User: The target is the tail terminator.

Target sequence: MSARHFIYGSMVEDSELLELVGELNPRIFAKKTMTSSKEIHPFIVYKLGNETLEVANEEWEASRQFFQIWVHDYHDSDTGDYETIDKVIERLRKIFYLKNSKEEGVWITNWVETSQDLNDDTLNTLFKYVRFQLIRRAQ

Starting binder sequence: MSATKKLIDFIIKNAKDAEEKIVDWSPEENSLLIPLLKILDKLDDKRAEEAVEKVIEKLKKGNKSLAEMLKEAIKLLEEAAKQ

The predicted pose of the binder on its target:
Amino acid sequence: MSARHFIYGSMVEDSELLELVGELNPRIFAKKTMTSSKEIHPFIVYKLGNETLEVANEEWEASRQFFQIWVHDYHDSDTGDYETIDKVIERLRKIFYLKNSKEEGVWITNWVETSQDLNDDTLNTLFKYVRFQLIRRAQ
Amino acid sequence: MSATKKLIDFIIKNAKDAEEKIVDWSPEENSLLIPLLKILDKLDDKRAEEAVEKVIEKLKKGNKSLAEMLKEAIKLLEEAAKQ
């Protein structure tokens, strides 16, 4: 049971997020970004960040790990719209608001930051990212 | 809703600096989370829920920072969890 599994699972169990990114084939990717056009729905890329050990003493140990979620939406004009991206980010912040899973050893998640409006010239998308941290039982 | 979420959500919403802390936790606040979360992790779900209810009833609201409420919650949770 890994942080990667927890993050993906938390997203795909949320019906409101799936309405935004696809119910049958959710556009949620761990390593790949979509490179082809014609998706009219936003897509999500998520990655784990650095993990640091949080040790108070030998009686208990935990780790803190950041993860970052990019939300992309294709646009075909200069009047691109961040509205859908903001809706996805708002939903992600609710999903990971103090999220906990004893089964997966995740003690808590919390929001760290949300990016400004950004563009990806290679993908020809508008995007924003949101960064969270999680605290979990040390392995 | 998990016992952990219930307790932490209560603490955040009732701290005098609550609005600021939804978005930015200090190193001290993050460090204080560790002992609190460890206690809850060791209890089964039923015991954790019971302990959290007792702690919420005893926590004083208002004029306390998030860090002060976390410290008090740890003390109360240790008492409620019993040995």

Every structure and outcome discussed here is a computed prediction, and none rests on a binding measurement.

The first candidate is D44→L, in a binder loop where the aspartate only grazes target K102. What happens?

Model: Predicted binding is much weaker, and the binder has no reliable placement. So slight a contact hardly explains this; a greasy side chain may suit the loop poorly. The starting design stays as the reference.

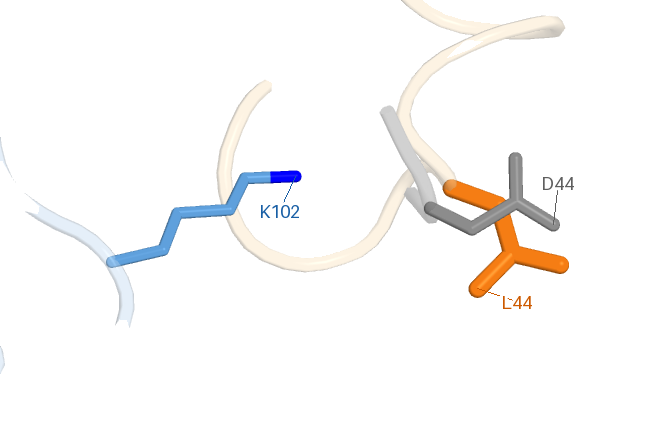
D44→L laid onto the earlier pose beside target K102, with the old side chain gray, the new one orange and the target blue. Throughout, dashed lines are the polar contacts of just the one model drawn; the text counts only contacts that most of the models share.

User: What about L37→N? That leucine, in the binder's second helix, packs against target W107, I108 and I135.

Model: Predicted affinity falls sharply, and the pose becomes uncertain. All three partners are hydrophobic, so a small polar amide probably gives up packing and finds little to hydrogen-bond with.

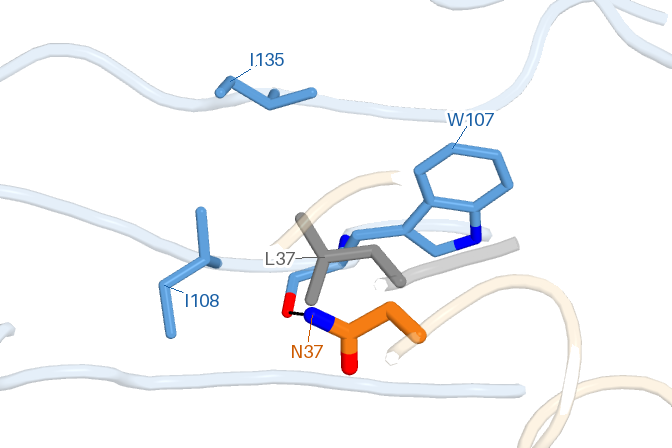
L37→N with target W107, I108 and I135.

User: Next is D44→E, again at the aspartate that brushes target K102.

Model: The calculation strongly disfavors it and settles on no arrangement. Glutamate keeps the negative charge, so charge alone is not what aspartate supplies. Local loop shape may matter, though the contacts cannot show that.

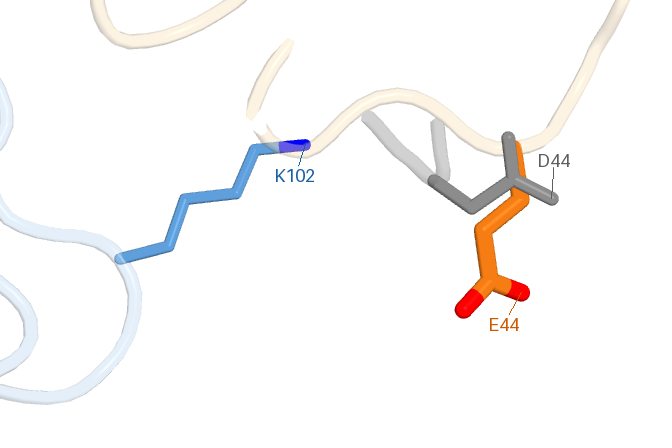
D44→E overlaid on the earlier pose, near target K102.

User: And I34→F + L40→Y, both in the second helix? I34 rests on target E54, A62 and I135, while L40 makes a backbone hydrogen bond to target K102.

Model: The pair is predicted to be very damaging, leaving no trustworthy pose. Either aromatic ring could crowd its surroundings, but their effects cannot be separated.

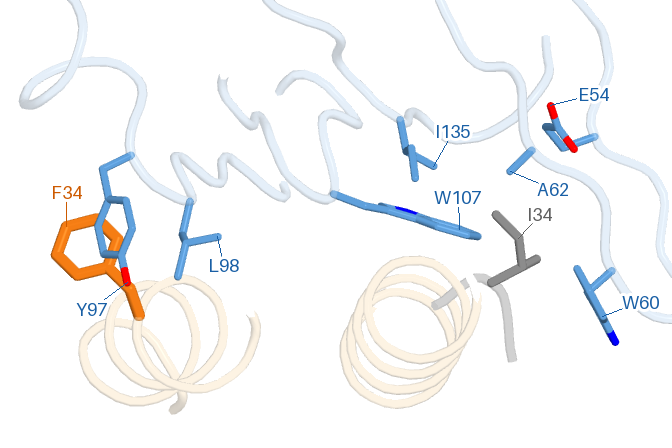
I34→F on the earlier pose, among target residues including E54, W60, A62 and I135.

User: How does L37→I fare, in place of the leucine against target W107, I108 and I135?

Model: Predicted binding is weaker, and the docking is unresolved. Isoleucine matches leucine in size and greasiness but branches closer to the backbone, which suggests that shape counts here too.

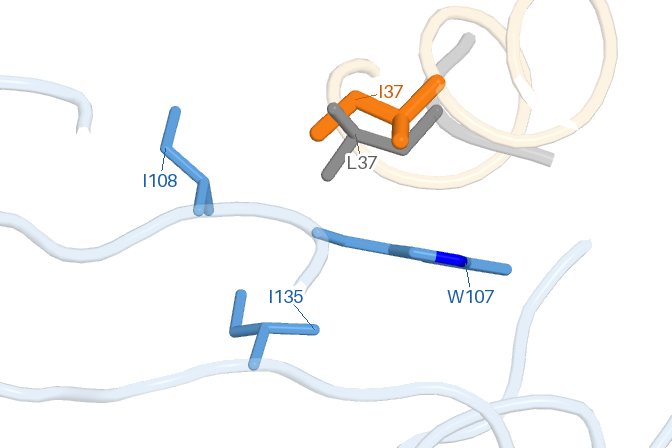
L37→I beside target W107, I108 and I135.

User: Take L37→M + K38→I. L37 meets that same hydrophobic trio, and its helix neighbor K38 lies against target W107.

Model: This candidate is disfavored, with no dependable placement. Both changes alter side chains touching the tryptophan, so either could disturb the packing there.

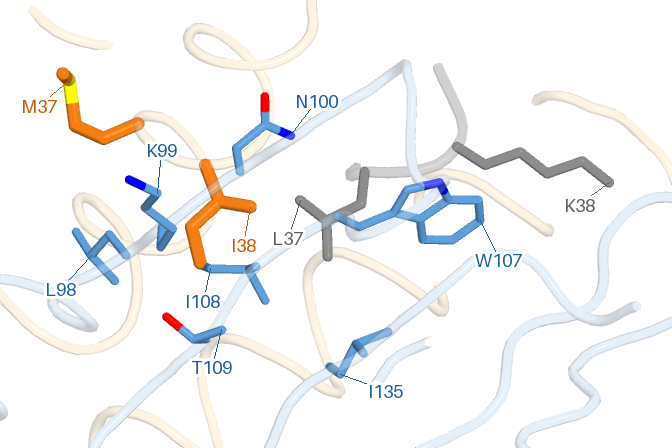
L37→M + K38→I laid onto the earlier pose, with target residues including W107, I108 and I135.

User: What does L37→M do alone, at the contact with target W107, I108 and I135?

Model: Predicted affinity falls and the pose is again uncertain, so methionine is enough to cause a loss without the change at 38. Its flexible, unbranched chain may fill the site less snugly than leucine.

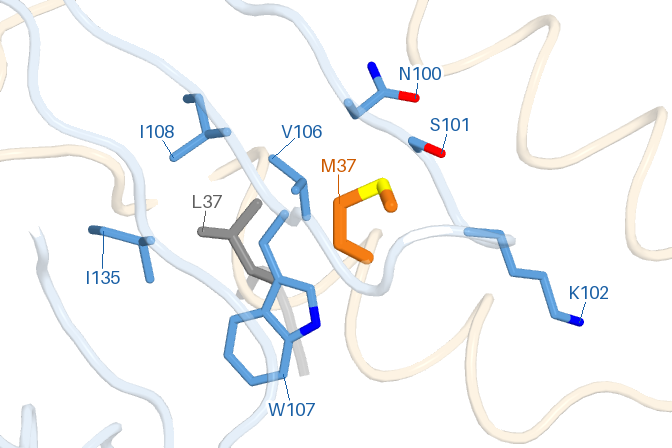
L37→M with nearby target residues, including K102, W107, I108 and I135.

User: Now I34→N, replacing the isoleucine that packs against target E54, A62 and I135.

Model: Binding is predicted to be far weaker, and no clear binding mode emerges. Position 34 probably needs a nonpolar side chain to cover target I135, which asparagine does not offer.

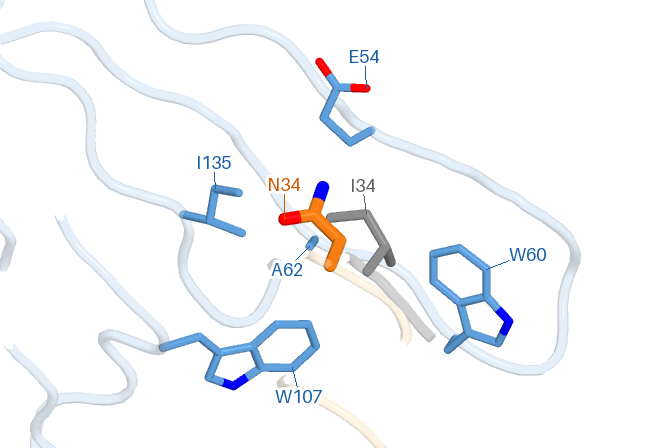
I34→N superimposed on the earlier pose, with target E54, W60, A62, W107 and I135.

User: What of L33→K + L37→I? Both leucines of the second helix touch target I135, and L37 also reaches W107 and I108.

Model: The combination is predicted to be damaging, and its placement is unreliable. L37→I is already disfavored alone, so this says little about lysine at 33.

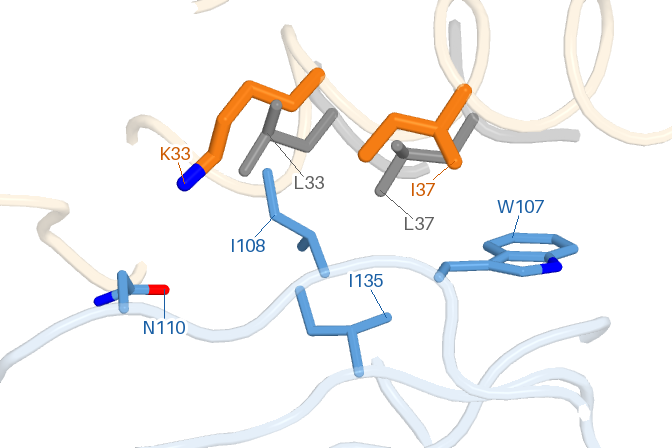
L33→K + L37→I near target W107, I108, N110 and I135.

User: Consider I22→L + L37→Y. The binder's loop residue I22 skims target W111, while L37 sits against target W107, I108 and I135.

Model: Predicted binding is weaker, without a well-defined pose. Tyrosine may be too bulky for a site that seems particular about shape, although the loop change could contribute.

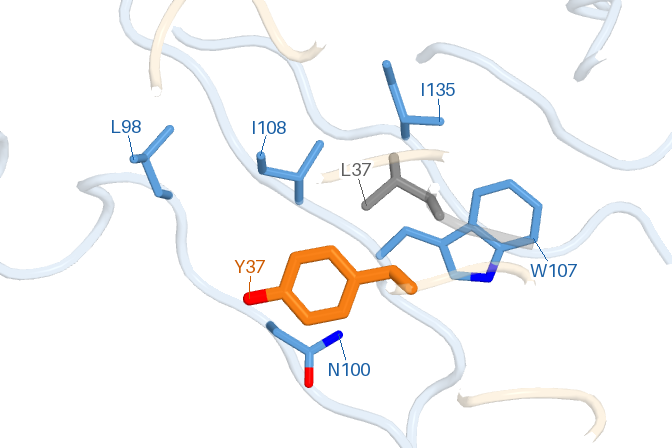
L37→Y with target L98, N100, W107, I108 and I135.

User: And L33→Y + L40→D? L33 leans on target I135, and L40 hydrogen-bonds to target K102 through the backbone.

Model: Predicted affinity drops steeply, and the model cannot place the binder with confidence. A backbone bond needs no particular side chain, but aspartate could unsettle the helix that presents it. The larger ring at 33 is another possible cause.

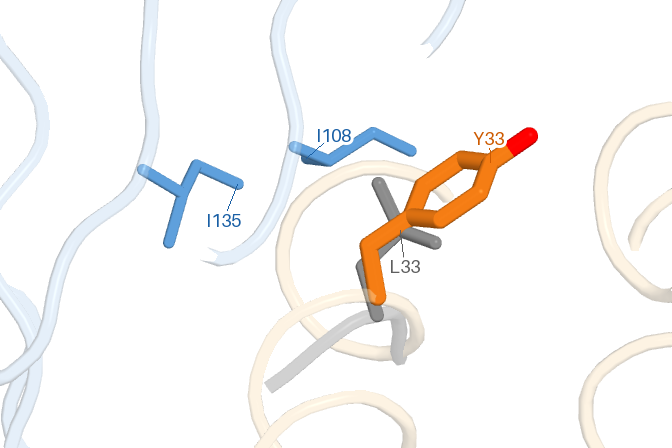
L33→Y laid onto the earlier pose, beside target I108 and I135.

User: Next comes K38→Y + D44→P. K38 packs against target W107, and D44 has only its glancing contact with target K102.

Model: Predicted binding is stronger, and this candidate becomes the reference. Y38 keeps the W107 contact and adds target A56 and E61, while P44 still only grazes K102. Binder I34 loses its contact with target A62. The broad ring plausibly covers more surface, and proline may hold the loop in a useful shape where leucine and glutamate do not. Neither change is tested alone, so the credit belongs to the pair.

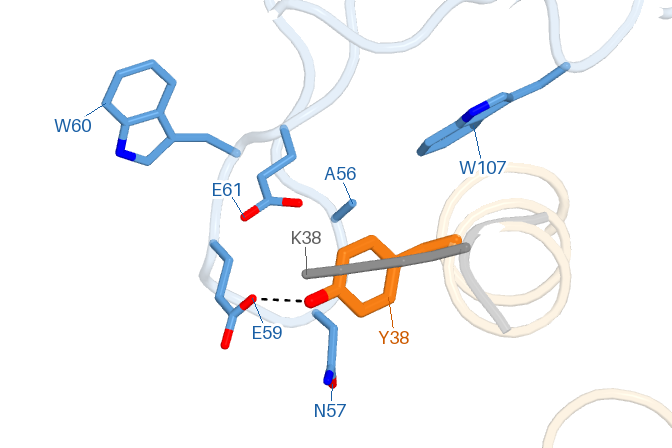
K38→Y with target A56, N57, E59, W60, E61 and W107.

User: What about N30→Q? In the current reference this second-helix asparagine hydrogen-bonds to target R64 and Q133, including a backbone bond with R64.

Model: Predicted affinity rises greatly, so the reference now carries Q30 along with Y38 and P44. Q30 gives up those hydrogen bonds and only brushes R64. Elsewhere, binder T4 gains packing on target N100, binder S2 trades a hydrogen bond to N100 for packing, and binder K21 meets target W111. The local contacts do not explain the gain; releasing the bonds may let the whole binder settle more favorably.

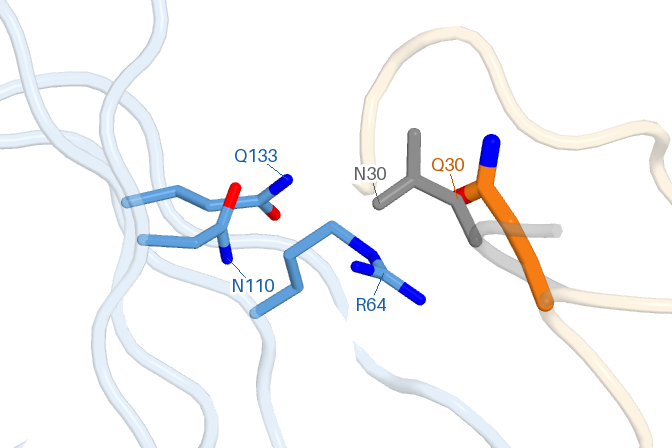
N30→Q with target R64, N110 and Q133.

User: Then E50→K, in the binder's third helix, where the glutamate has no lasting contact with the target?

Model: It is predicted to be tolerated, with essentially no difference, and the reference stays. Lysine makes no steady contact either, which probably explains why reversing the charge matters so little.

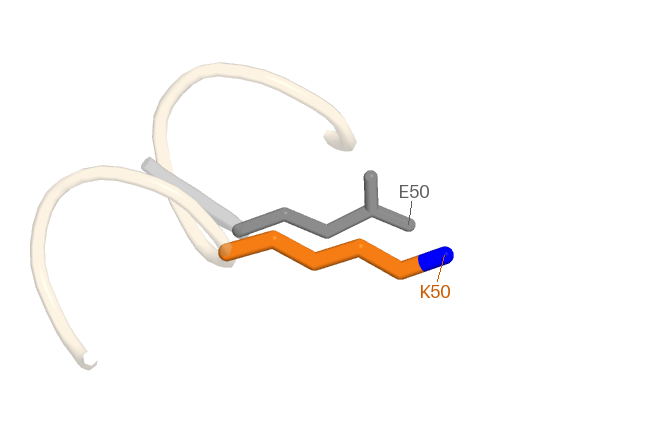
E50→K, with no target residue close enough to be drawn.

User: How about I34→L? The isoleucine now packs against target W60 and I135.

Model: Predicted binding is about the same, and the change is not kept. L34 touches both partners, although binder L37 loses its contact with I135. Unlike asparagine, leucine preserves the nonpolar bulk, which seems sufficient here.

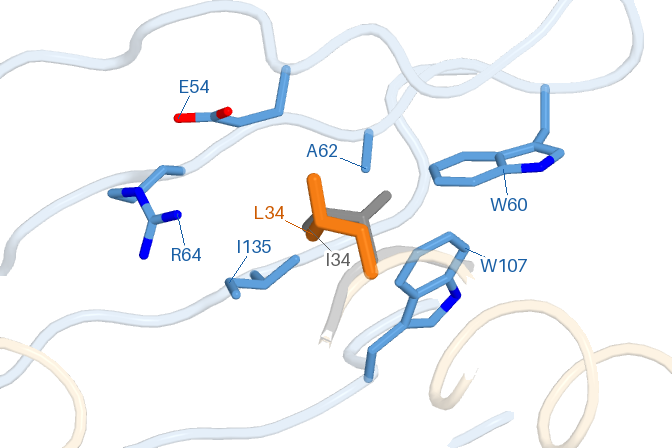
I34→L among target E54, W60, A62, R64, W107 and I135.

User: And I34→L + E50→K together, with I34 on target W60 and I135 and E50 out of steady contact?

Model: The calculation again shows no real preference, so the reference holds. L34 retains only I135, binder L37 again loses that residue, and K50 stays clear of the target. Two neutral changes remain neutral together, apparently absorbing small shifts in packing.

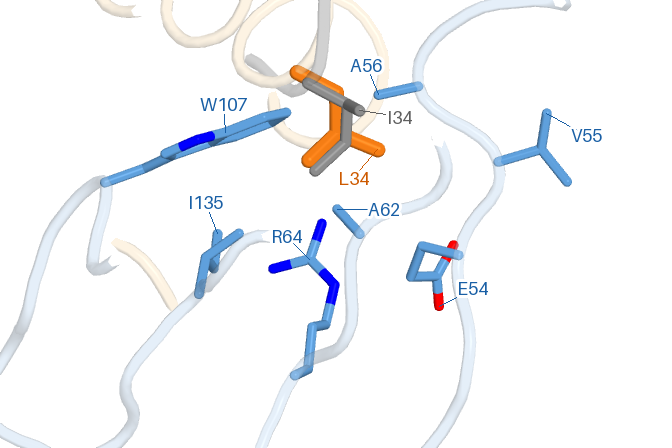
I34→L with surrounding target residues, including E54, A62, W107 and I135.

User: What happens with I8→V + Q30→N? I8, in the binder's first helix, packs against target L98 and I108, and Q30 lightly touches target R64.

Model: This pair is strongly disfavored by the calculation. V8 keeps both contacts, and N30 packs on R64 and hydrogen-bonds to target Q133. Binder V23 gains target W111, but binder T4 loses target N100, and binder K21 loses both W111 and its hydrogen bond to the backbone of target V112. The return to asparagine is the likelier cause, since it undoes a large predicted gain, though valine may contribute.

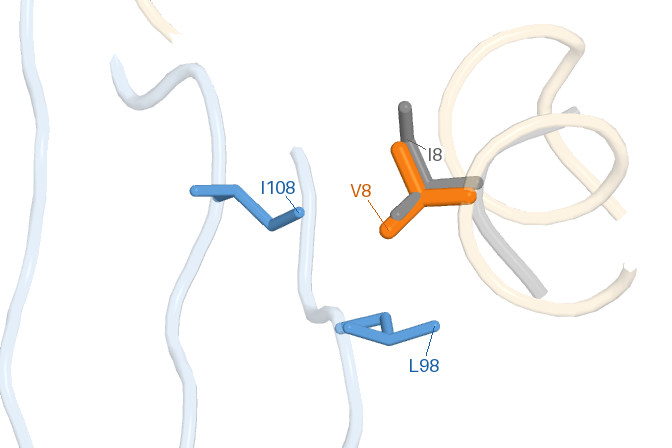
I8→V beside target L98 and I108.

User: Now L37→R, where the leucine still packs against target W107, I108 and I135.

Model: Predicted affinity falls a long way, and no credible pose remains. A long, charged side chain probably suits this hydrophobic patch poorly, in keeping with the large loss for polar asparagine.

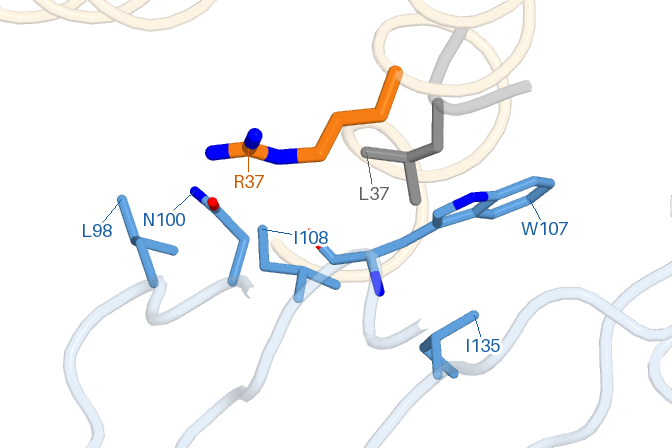
L37→R with target L98, N100, W107, I108 and I135.

User: And I8→T, at the isoleucine touching target L98 and I108?

Model: Predicted binding is practically unchanged, and the reference stays. T8 keeps both contacts, perhaps because it shares isoleucine's branching near the backbone and retains a methyl group. Since a smaller residue is tolerated, position 30 looks still more likely to explain the loss with I8→V + Q30→N.

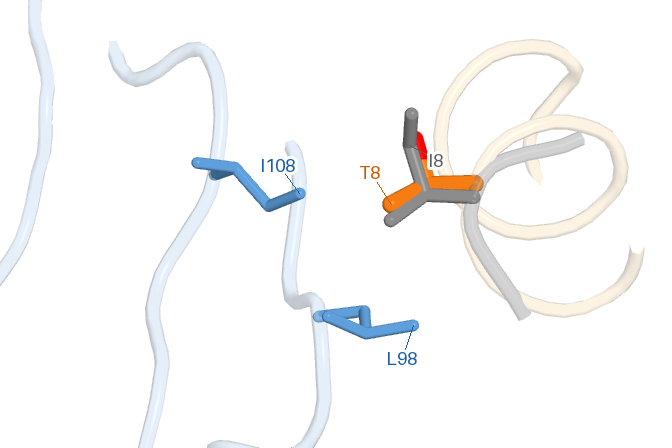
I8→T beside target L98 and I108.

User: Which design comes out best overall?

Model: The one carrying N30→Q + K38→Y + D44→P. Its predicted binding is far stronger than that of the starting design, and its interface is modelled with confidence.

Final binder sequence: MSATKKLIDFIIKNAKDAEEKIVDWSPEEQSLLIPLLYILDKLPDKRAEEAVEKVIEKLKKGNKSLAEMLKEAIKLLEEAAKQ

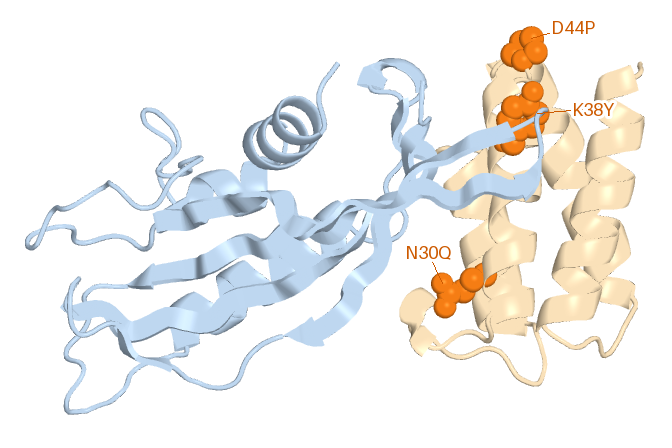
The whole final complex, with the target pale blue, the binder pale orange and side chains that differ from the start as orange spheres.

User: What does this target want from a binder?

Model: The predictions favor nonpolar packing from the second helix onto target W60, W107, I108 and I135. Binder position 37 prefers leucine: other hydrophobic or aromatic residues are disfavored, and polar or charged ones more so. Position 34 accepts isoleucine or leucine, but not asparagine. Tyrosine at 38, which ends up against target W60 and W107, is favored together with proline at 44, whereas leucine and glutamate at 44 are best avoided. At 30, glutamine is strongly preferred to asparagine despite making fewer hydrogen bonds.

Polar contacts flank this core. Binder D41 hydrogen-bonds to target W107 and forms a salt bridge with R137, while target K102 receives backbone hydrogen bonds from binder L40 and L43 and a salt bridge from D45. The binder's first helix covers target Y97, L98 and N100, and its loop residues 21 to 23 meet target N110, W111, V112 and Q133. Most of these supporting positions are never varied, so their preferences remain open. Changes at 33 and 40 appear only in disfavored pairs, which argues for keeping both leucines without showing that either is essential. There is room to vary position 8, which tolerates threonine, and position 50, where either charge gives similar predicted binding.